# An antibody Fv against SD-repeat containing protein B domain-containing protein

The starting design was an antibody Fv modelled against a highly charged surface of the target, SD-repeat containing protein B domain-containing protein. All structures and binding effects described here were computed, not measured. Numbering is sequential along each chain and follows no antibody scheme.

Target sequence: MRAHLMALAALALAISPALSAGRKGTRFWNLTGAELNQVRLAPAGTTQWGRNQCENDRDGTVDFDERLQVTDVQPGVYDVQVRDVSGRTCLAHNVTVKEGEVFAVHERDLTNCSK

Starting design: VH: EVQLVQSGAEVKKPGSSVKVSCKASGYTFNAKRMHWVRQAPGQGLEWIGEIRIKNGKPNYNQKFKDRATLTVDKSTSTAYMELSSLRSEDTAVYYCARNDLRDKSSDAMSIWGQGTLVTVSS VL: DIQMTQSPSSVSASVGDRVTITCKASQGVSFYFAWYQQKPGKSPKLLIYAGGYLASGVPSRFSDSGSGTDFTLTISSLQPEDFATYFCQQFKWSTWTFGGGTKVEIK

Here is the predicted structure of the unmutated complex.
């Protein structure tokens, strides 16, 4: 009977905050040394891969030292799958993503690389 | 600091072509694109197109597609804009510009050349 | 193409005034939006980009606000070096377009 109070509070929060904070957005910083054409996030330790965040870019890529807008991702800890333009696919584990902040993947973070 | 230095002013007859150069000087970061923008006297800014520096692939504003040619020479760090079949309404200052910002969602033009006046008159 | 409607076309103002300039896009442009300043005989200079980041060296009296299609540039206390023409620009869609400009003149 009292469980329905939580739903009403959540709905009110969804309406308010987006206008100012949403302008900056959450961003992926590519420090892997290669141009990437795939960046996908899954909650850490799962295989629930989200969509390719490179689709947010007009050219479908994020180059070295560039930042990429990340959308439809809640704050949390993620595994990140990247593929570079040469076809190399790698994972970075346990990447913390916070709303409206930049998170990075360095070349040294890459594991499980295959082509 | 990276600077963009353009070739000097040109006076052209209608029906001819002009080729404007834009040389990156100083320390060069691997920017993704070079853009070209023009401004007729007393008017606003008009985007001509862009060229991806890594592979020389251009993308044009449809208005200019049949007359503009964008190229890049990576060995000299120089971009070129050629506009053919010139008319009096092509009289403008032509700018090269590029994004040197680290935020991919911002292709905003953070670095601009000094501009090249092209005058088309008979 | 996305049309960028900028207003007013000119503003007459005094040093110390708060100046606002508006820009309306014909379709949503999200973070793919920028403001430029241009002084006579000079190249445009980037002021604000990507959801409100100030470009390097731009003073904090410059800010923008808005979302979607409607954006406002604010100069909170106009200084003598701020008399210039200001342009908005969208870069979300394939053909990039600028607003018509707003000339800020000394009163």
């Amino acid at each position: 009977m009292r469980a329905h109070l939580m739903a009403l509070a959540a709905l009110a929060l969804a309406i308010s905050p987006a206008l100012s904070a949403g302008r900056k957005g959450t961003r992926f910083w590519n420090l892997t040394g290669a141009e990437l054409n795939q960046v996908r996030l899954a909650p850490a330790g799962t295989t629930q891969w989200g969509r390719n965040q490179c689709e947010n870019d007009r050219d479908g890529t994020v180059d070295f030292d560039e930042r990429l807008q990340v959308t439809d991702v809640q704050p949390g800890v993620y595994d990140v799958q990247v593929r570079d333009v040469s076809g190399r696919t790698c994972l970075a584990h346990n990447v913390t993503v916070k709303e409206g902040e930049v998170f990075a993947v360095h070349e040294r973070d890459l594991t499980n690389c295959s082509k | 600091e990276v600077q963009l230095v353009q070739s000097g002013a040109e006076v052209k007859k209608p029906g001819s072509s002009v080729k404007v150069s834009c040389k990156a000087s100083g320390y060069t970061f691997n920017a993704k694109r070079m853009h070209w923008v023009r401004q007729a006297p007393g008017q606003g800014l008009e985007w001509i197109g862009e060229i991806r520096i890594k592979n020389g692939k251009p993308n044009y504003n449809q208005k200019f597609k049949d007359r503009a040619t964008l190229t890049v020479d990576k060995s000299t760090s120089t971009a070129y804009m050629e506009l053919s079949s010139l008319r009096s309404e092509d009289t403008a200052v032509y700018y090269c510009a590029r994004n040197d910002l680290r935020d991919k969602s911002s292709d905003a033009m953070s670095i601009w050349g000094q501009g090249t006046l092209v005058t088309v008159s008979s | 193409d996305i049309q960028m409607t900028q207003s007013p076309s000119s503003v007459s103002a005094s040093v110390g005034d708060r100046v606002t300039i508006t820009c309306k896009a014909s379709q949503g442009v999200s973070f793919y939006f920028a403001w430029y300043q241009q002084k006579p005989g000079k190249s445009p200079k980037l002021l604000i980009y990507a959801g409100g980041y100030l470009a390097s060296g731009v003073p904090s009296r410059f800010s923008d606000s808005g979302s979607g299609t409607d954006f406002t540039l604010t100069i909170s206390s106009l200084q003598p070096e701020d008399f210039a023409t200001y342009f908005c620009q969208q870069f979300k869609w394939s053909t990039w377009t600028f607003g018509g400009g707003t000339k800020v003149e000394i009163k």

The heavy chain relied largely on salt bridges. In CDR-H3, its Arg102, Asp103 and Lys104 paired with target Asp65, Arg27 and Asp57, respectively, while CDR-H1 and CDR-H2 met target Glu35 and the loop around target Arg58. The light chain rested against target Arg23 and Lys24, and also reached Arg58 through CDR-L3.

## The target's Arg58 loop and its surroundings

For heavy-chain F29L+R33Y, predicted affinity came out about level. In CDR-H1, Arg33 had formed a salt bridge with target Asp59 while lying near the like charge of target Arg58. Tyr33 hydrogen-bonded to Asp59 instead, so the lost attraction and relieved repulsion may have cancelled. Leu29 gave up Phe29's faint contact with target Asp65. The start remained the running best.

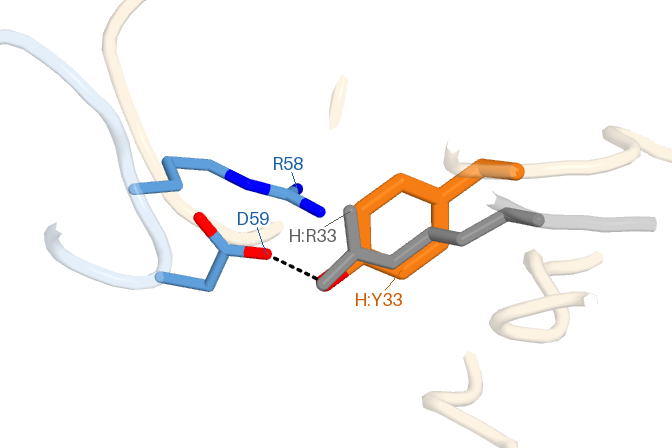
Heavy-chain R33Y beside target Arg58 and Asp59, with the old side chain gray, the new one orange and target residues blue. These views use one predicted model apiece and draw its polar contacts as dashes; the text follows the consensus of the predictions, so the two can differ.

Following light-chain W93S+W96I, predicted binding was essentially unaltered, and the changes were set aside. In CDR-L3, Trp96 had packed against target Arg58 and Trp93 had grazed it. Ile96 only brushed that arginine, and Ser93 made no lasting contact. Elsewhere, heavy-chain Lys104 gained a salt bridge to target Asp59 as heavy-chain Lys32 lost its bridge to target Asp57.

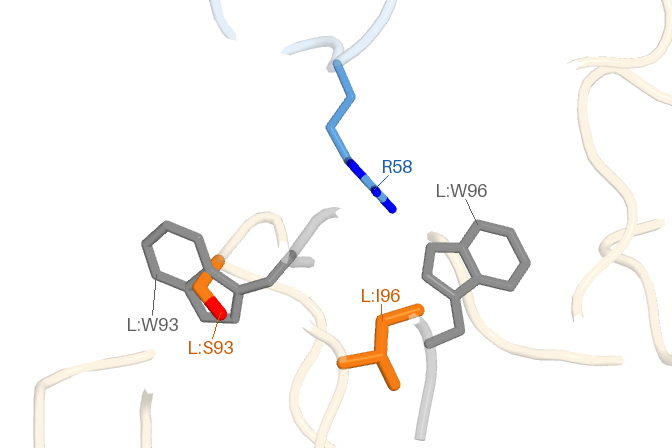
Light-chain W93S+W96I beside target Arg58.

The heavy-chain K32S + light-chain G51S variant was predicted to perform worse than the running best. Lys32 had held target Asp57 by a salt bridge and target Thr61 by a hydrogen bond, while Gly51 had lain just within reach of target Arg23 and Lys24. The variant could not be placed reliably, so the loss of lysine's charge and length is only a possible cause.

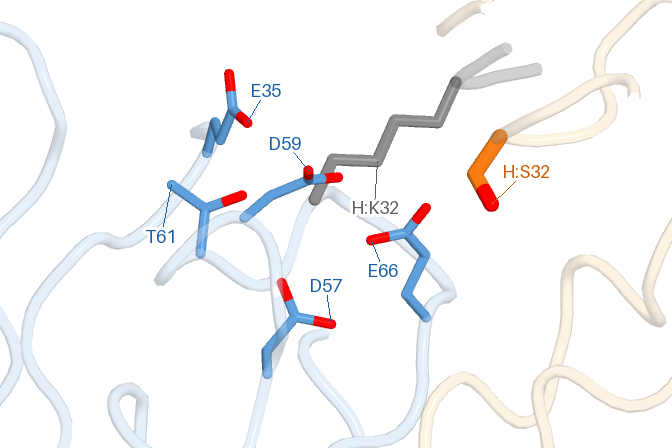
Heavy-chain K32S with target Glu35, Asp57, Asp59, Thr61 and Glu66.

## Charged positions in the heavy-chain loops

With heavy-chain R52Y+D103T applied, binding was expected to be reduced. Arg52 in CDR-H2 had paired with target Glu35, and Asp103 with target Arg27. Neither neutral replacement can form a salt bridge, which may explain the decline, although no dependable pose emerged to confirm it.

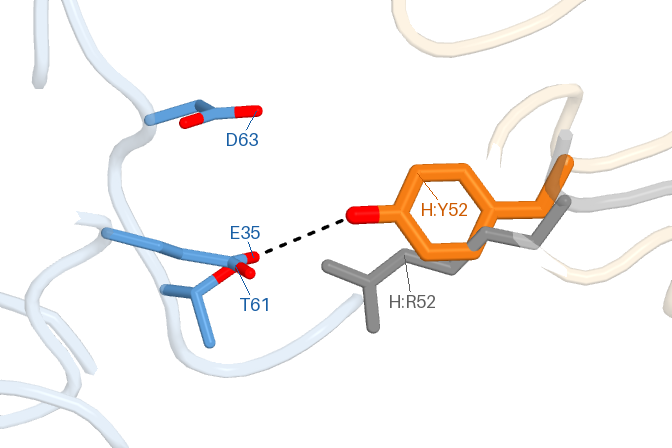
Heavy-chain R52Y with target Glu35, Thr61 and Asp63.

As for heavy-chain D103W + light-chain S94E, predicted binding went down. A bulky, uncharged ring replaced the aspartate that had paired with target Arg27, and an acid replaced a CDR-L3 serine that had skimmed target Arg58. Any attraction between the new glutamate and Arg58 apparently fell short, but the variant's placement was uncertain.

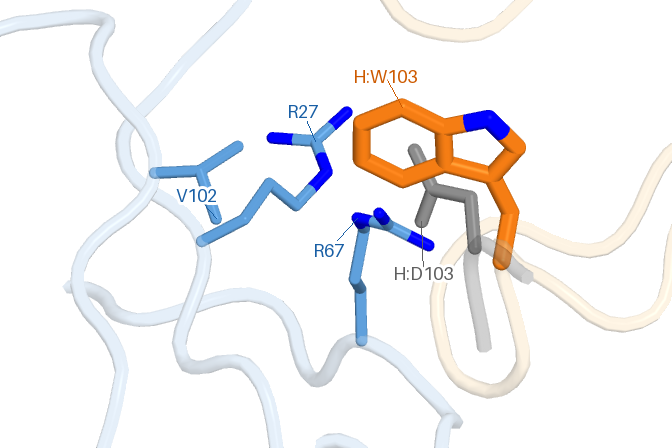
Heavy-chain D103W with target Arg27, Arg67 and Val102.

For heavy-chain R33L+D107G, predicted affinity rose sharply, and this variant became the running best. Leu33 packed against target Arg58, where Arg33 had brought a like charge. Gly107 in CDR-H3 dropped Asp107's marginal contact with the same residue. The pose shifted: heavy-chain Arg52 gained hydrogen bonds to the backbone of target Arg58 and Asp59, and heavy-chain Asp103 paired with target Arg67, while some bridges to target Glu35 and Asp57 were lost.

Leucine plausibly suited the hydrocarbon stem of the target arginine. Removing the charge with tyrosine had brought no gain in the earlier pair, so leucine's shape, glycine's flexibility or both may have mattered.

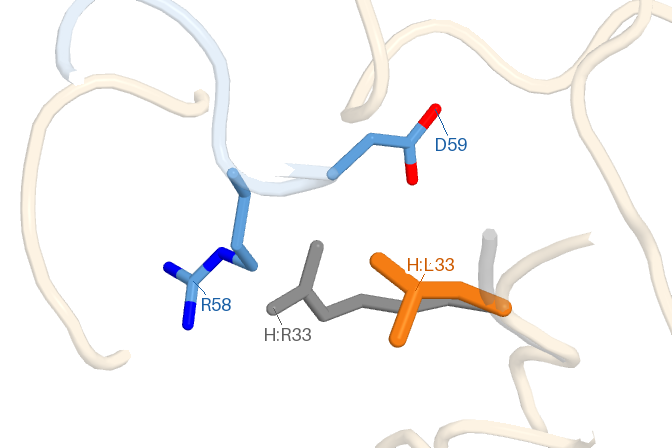
Heavy-chain R33L beside target Arg58 and Asp59, with the old binder laid onto the new pose.

## CDR-H3 and the light-chain edge near target Arg23

Following heavy-chain K104R + light-chain G51W, predicted binding was greatly reduced. Lys104 had been nestled among target Asp57, Asp59 and Glu66, forming salt bridges with each. Gly51 in CDR-L2 had hydrogen-bonded through its backbone to target Arg23. Arginine's broader head may have fitted the acidic pocket poorly, or tryptophan may have crowded its site. No reliable pose was available to distinguish these explanations.

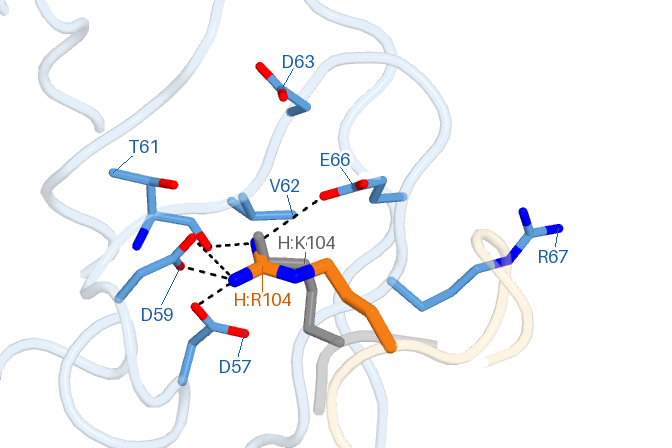
Heavy-chain K104R among target residues including Asp57, Asp59, Thr61 and Glu66.

The light-chain G51Y+W96H variant was predicted to perform better than the running best, and replaced it. Tyr51 lay against target Arg23, Lys24, Gly25 and Gln69, covering surface that glycine could not. His96 kept the packing against target Arg58 and added a hydrogen bond to it. Among other adjustments, heavy-chain Asp103 gained a salt bridge to target Arg27. The tyrosine's broad contact is a plausible source of the gain, though neither change was tested alone.

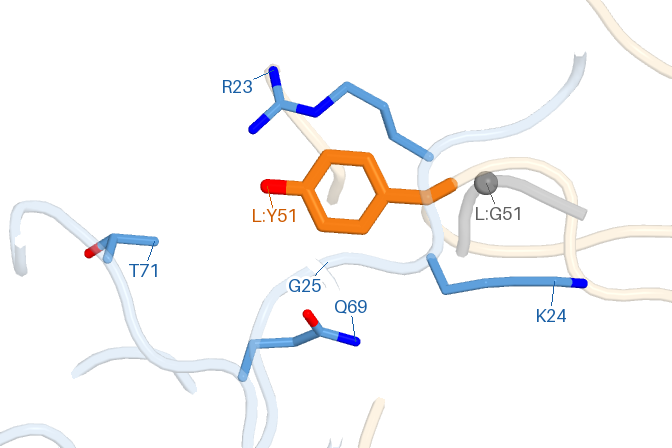
Light-chain G51Y with target Arg23, Lys24, Gly25, Gln69 and Thr71.

With heavy-chain K104Y+S106Q applied, binding was expected to be much weaker. Lys104 had bridged the target's acidic pocket, and Ser106 had hydrogen-bonded to target Asp57. In the shifted pose, Tyr104 rested on target Lys24 instead, and Gln106 scarcely reached target Gln69. This part of CDR-H3 had left the pocket, probably because the larger, neutral side chains matched neither its charge nor its shape.

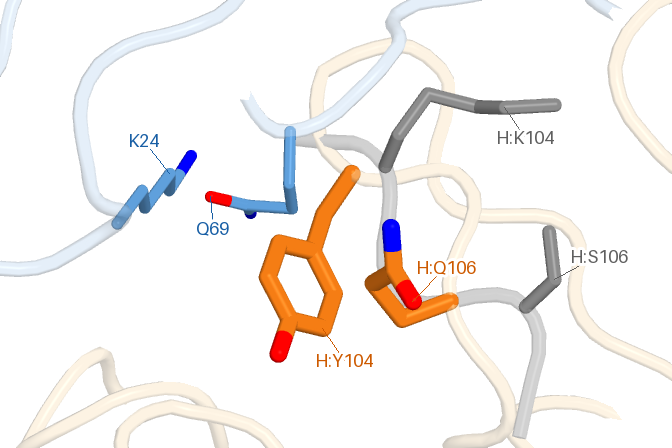
Heavy-chain K104Y+S106Q near target Lys24 and Gln69, with the old binder laid onto the new pose.

In the case of heavy-chain S106Y + light-chain F31H, predicted binding fell steeply. Ser106 had held target Asp57 through both backbone and side chain, and Phe31 in CDR-L1 had leaned on target Gln69 and Thr71. Tyrosine may have been too large so close to the target loop, and histidine offers less hydrophobic surface than phenylalanine. Without a trustworthy pose, both ideas remained tentative.

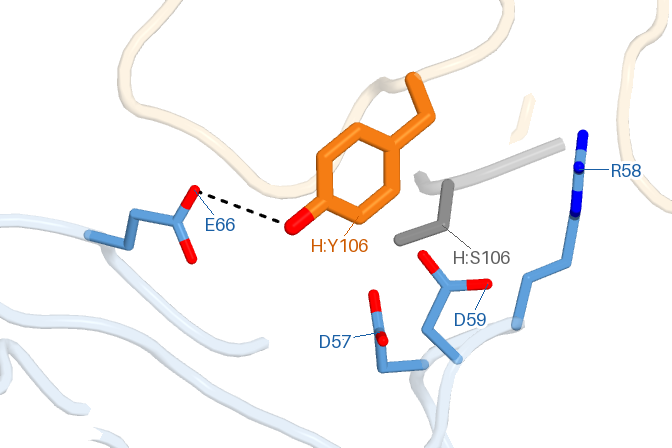
Heavy-chain S106Y with target Asp57, Arg58, Asp59 and Glu66.

For heavy-chain R52L + light-chain Y51L, predicted affinity came out far lower. Arg52 had engaged target Asp59 through a salt bridge, packing and a hydrogen bond to its backbone, whereas Leu52 hardly met it. Leu51 only brushed target Gly22 and Arg23, abandoning the patch that tyrosine had covered. Leucine seemed to lack the charge for one site and the flat surface for the other.

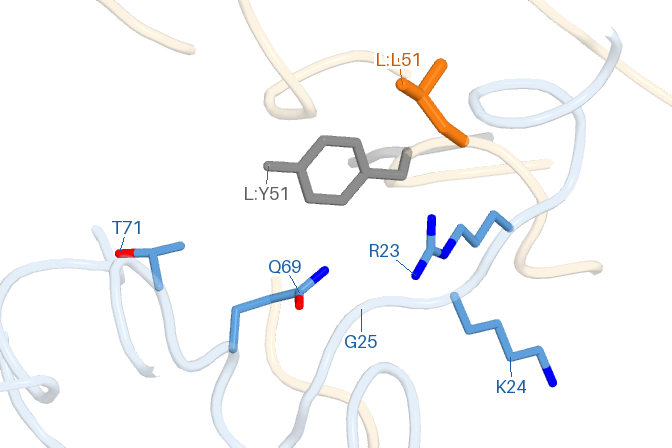
Light-chain Y51L with target Arg23, Lys24, Gly25, Gln69 and Thr71.

## CDR-L3, CDR-H3 and the acidic pocket

Following light-chain W93S+H96I, predicted binding was enhanced, and both changes were carried forward. Ser93 retained Trp93's backbone hydrogen bond to target Arg58, while Ile96 packed against Arg58 without histidine's hydrogen bond. Heavy-chain Glu50 and Ser106 also came to rest on that arginine, and heavy-chain Lys104 gained a hydrogen bond to target Thr61, although some packing on target Asp59 was lost.

The smaller side chains may have let neighbouring loops close in. The same serine and isoleucine had made little difference in the starting design, so their value apparently depended on the changes adopted in between.

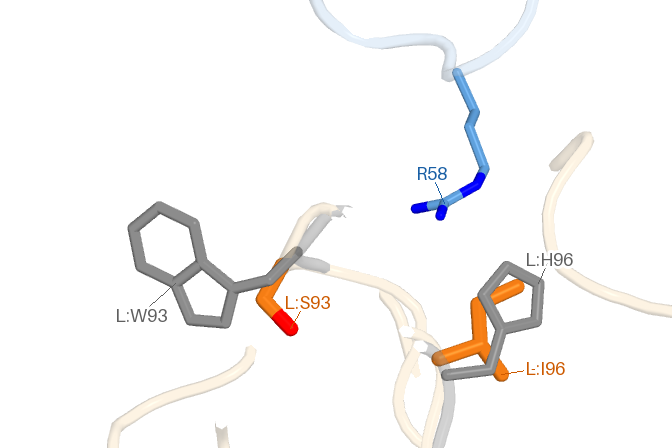
Light-chain W93S+H96I beside target Arg58.

The heavy-chain R102D+K104E variant was predicted to perform far worse than the running best. Asp102 kept the backbone pairing with target Arg67 and added a salt bridge to it. Glu104 still occupied the pocket, but set a negative charge beside target Asp57 and Glu66, where lysine had formed salt bridges. That reversal probably outweighed any benefit from the new ion pair.

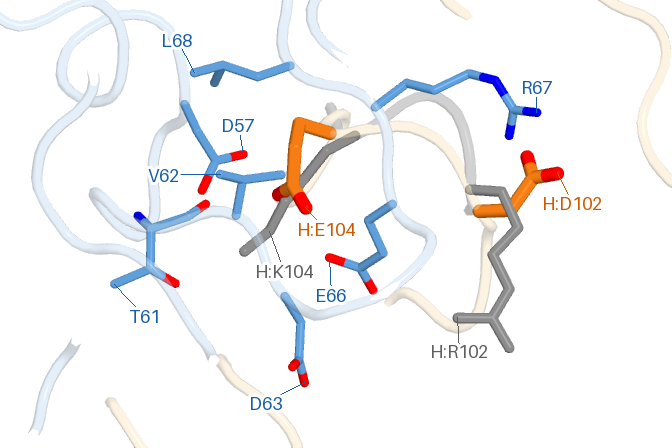
Heavy-chain R102D+K104E among target residues including Asp57, Glu66 and Arg67.

With heavy-chain D103Y + light-chain Y32F applied, binding was expected to be greatly reduced. Asp103 had bridged target Arg27 and Arg67, which Tyr103 merely grazed. In CDR-L1, Phe32 packed against target Asn56 and Asp57 but lost tyrosine's hydrogen bond to the Asn56 backbone. The pose moved, and heavy-chain Leu33 no longer packed against target Arg58 and Asp59. Either loss of polar contact could have unsettled the fit.

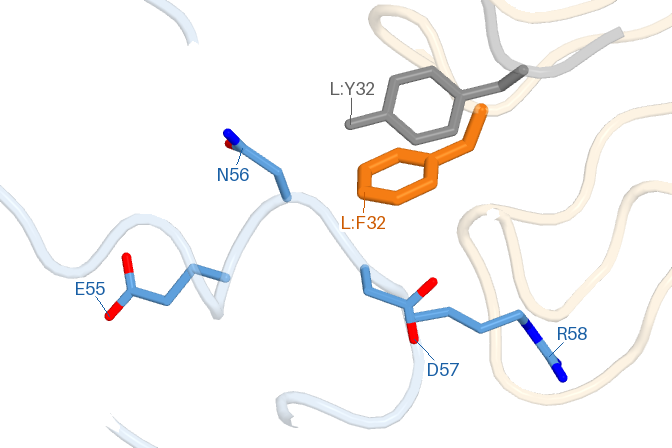
Light-chain Y32F with target Glu55, Asn56, Asp57 and Arg58.

As for heavy-chain D103E+K104W, predicted binding dropped by a wide margin. Glu103 kept the salt bridge to target Arg27 but lost the one to target Arg67. In a shifted pose, Trp104 lay against target Leu68 and Gln69, away from the acids that lysine had held, and heavy-chain Ser106 lost contacts along the target's Arg58 loop. Vacating the pocket was the likelier cause, though the longer acid may have contributed.

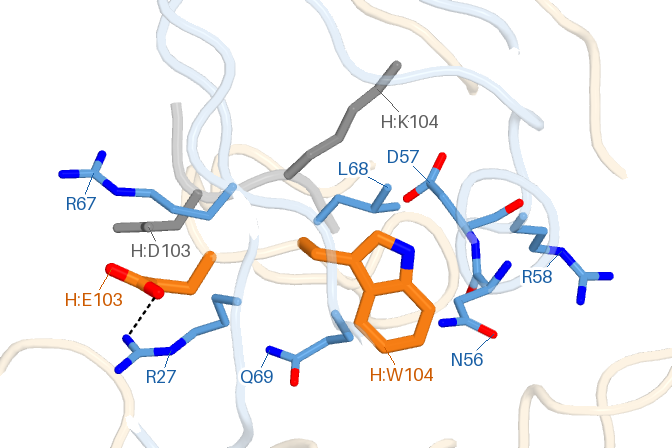
Heavy-chain D103E+K104W with target residues including Arg27, Asp57, Arg67, Leu68 and Gln69.

## The interface as a whole

The best design overall was the light-chain W93S+H96I variant, predicted to bind far better than the start. Relative to the start, it carried heavy-chain R33L+D107G and light-chain G51Y+W93S+W96I.

Final design: VH: EVQLVQSGAEVKKPGSSVKVSCKASGYTFNAKLMHWVRQAPGQGLEWIGEIRIKNGKPNYNQKFKDRATLTVDKSTSTAYMELSSLRSEDTAVYYCARNDLRDKSSGAMSIWGQGTLVTVSS VL: DIQMTQSPSSVSASVGDRVTITCKASQGVSFYFAWYQQKPGKSPKLLIYAYGYLASGVPSRFSDSGSGTDFTLTISSLQPEDFATYFCQQFKSSTITFGGGTKVEIK

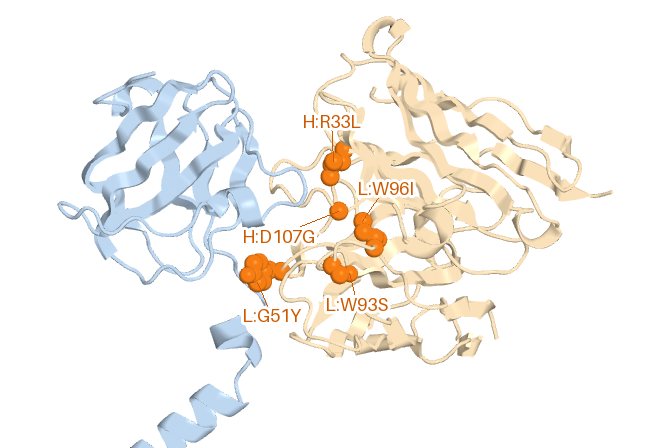
The whole final complex, with the target pale blue, the binder pale orange and side chains that differ from the start as orange spheres.

The predictions favored a CDR-H3 matched to the target's charges: heavy-chain Lys104 among target Asp57, Asp59 and Glu66, heavy-chain Asp103 facing target Arg27 and Arg67, and a small, polar heavy-chain Ser106 beside target Asp57. Nearby, they favored a positive heavy-chain Arg52 at target Asp59 and a hydrogen-bonding light-chain Tyr32 at target Asn56.

Around target Arg58, the preferred arrangement combined aliphatic packing from heavy-chain Leu33 and light-chain Ile96, a salt bridge from heavy-chain Glu50 and backbone hydrogen bonds from CDR-L3, with small residues at heavy-chain 107 and light-chain 93. Tyrosine at light-chain 51 covered the patch formed by target Arg23, Lys24, Gly25 and Gln69.

Because changes always came in pairs, each single-position preference is an inference. The most consistent warnings concerned heavy-chain Asp103 and Lys104: every variant that replaced either was predicted to bind worse, even when the charge was preserved. The predictions also argued against bulk at heavy-chain 106 and against placing a negative charge in the target's acidic pocket.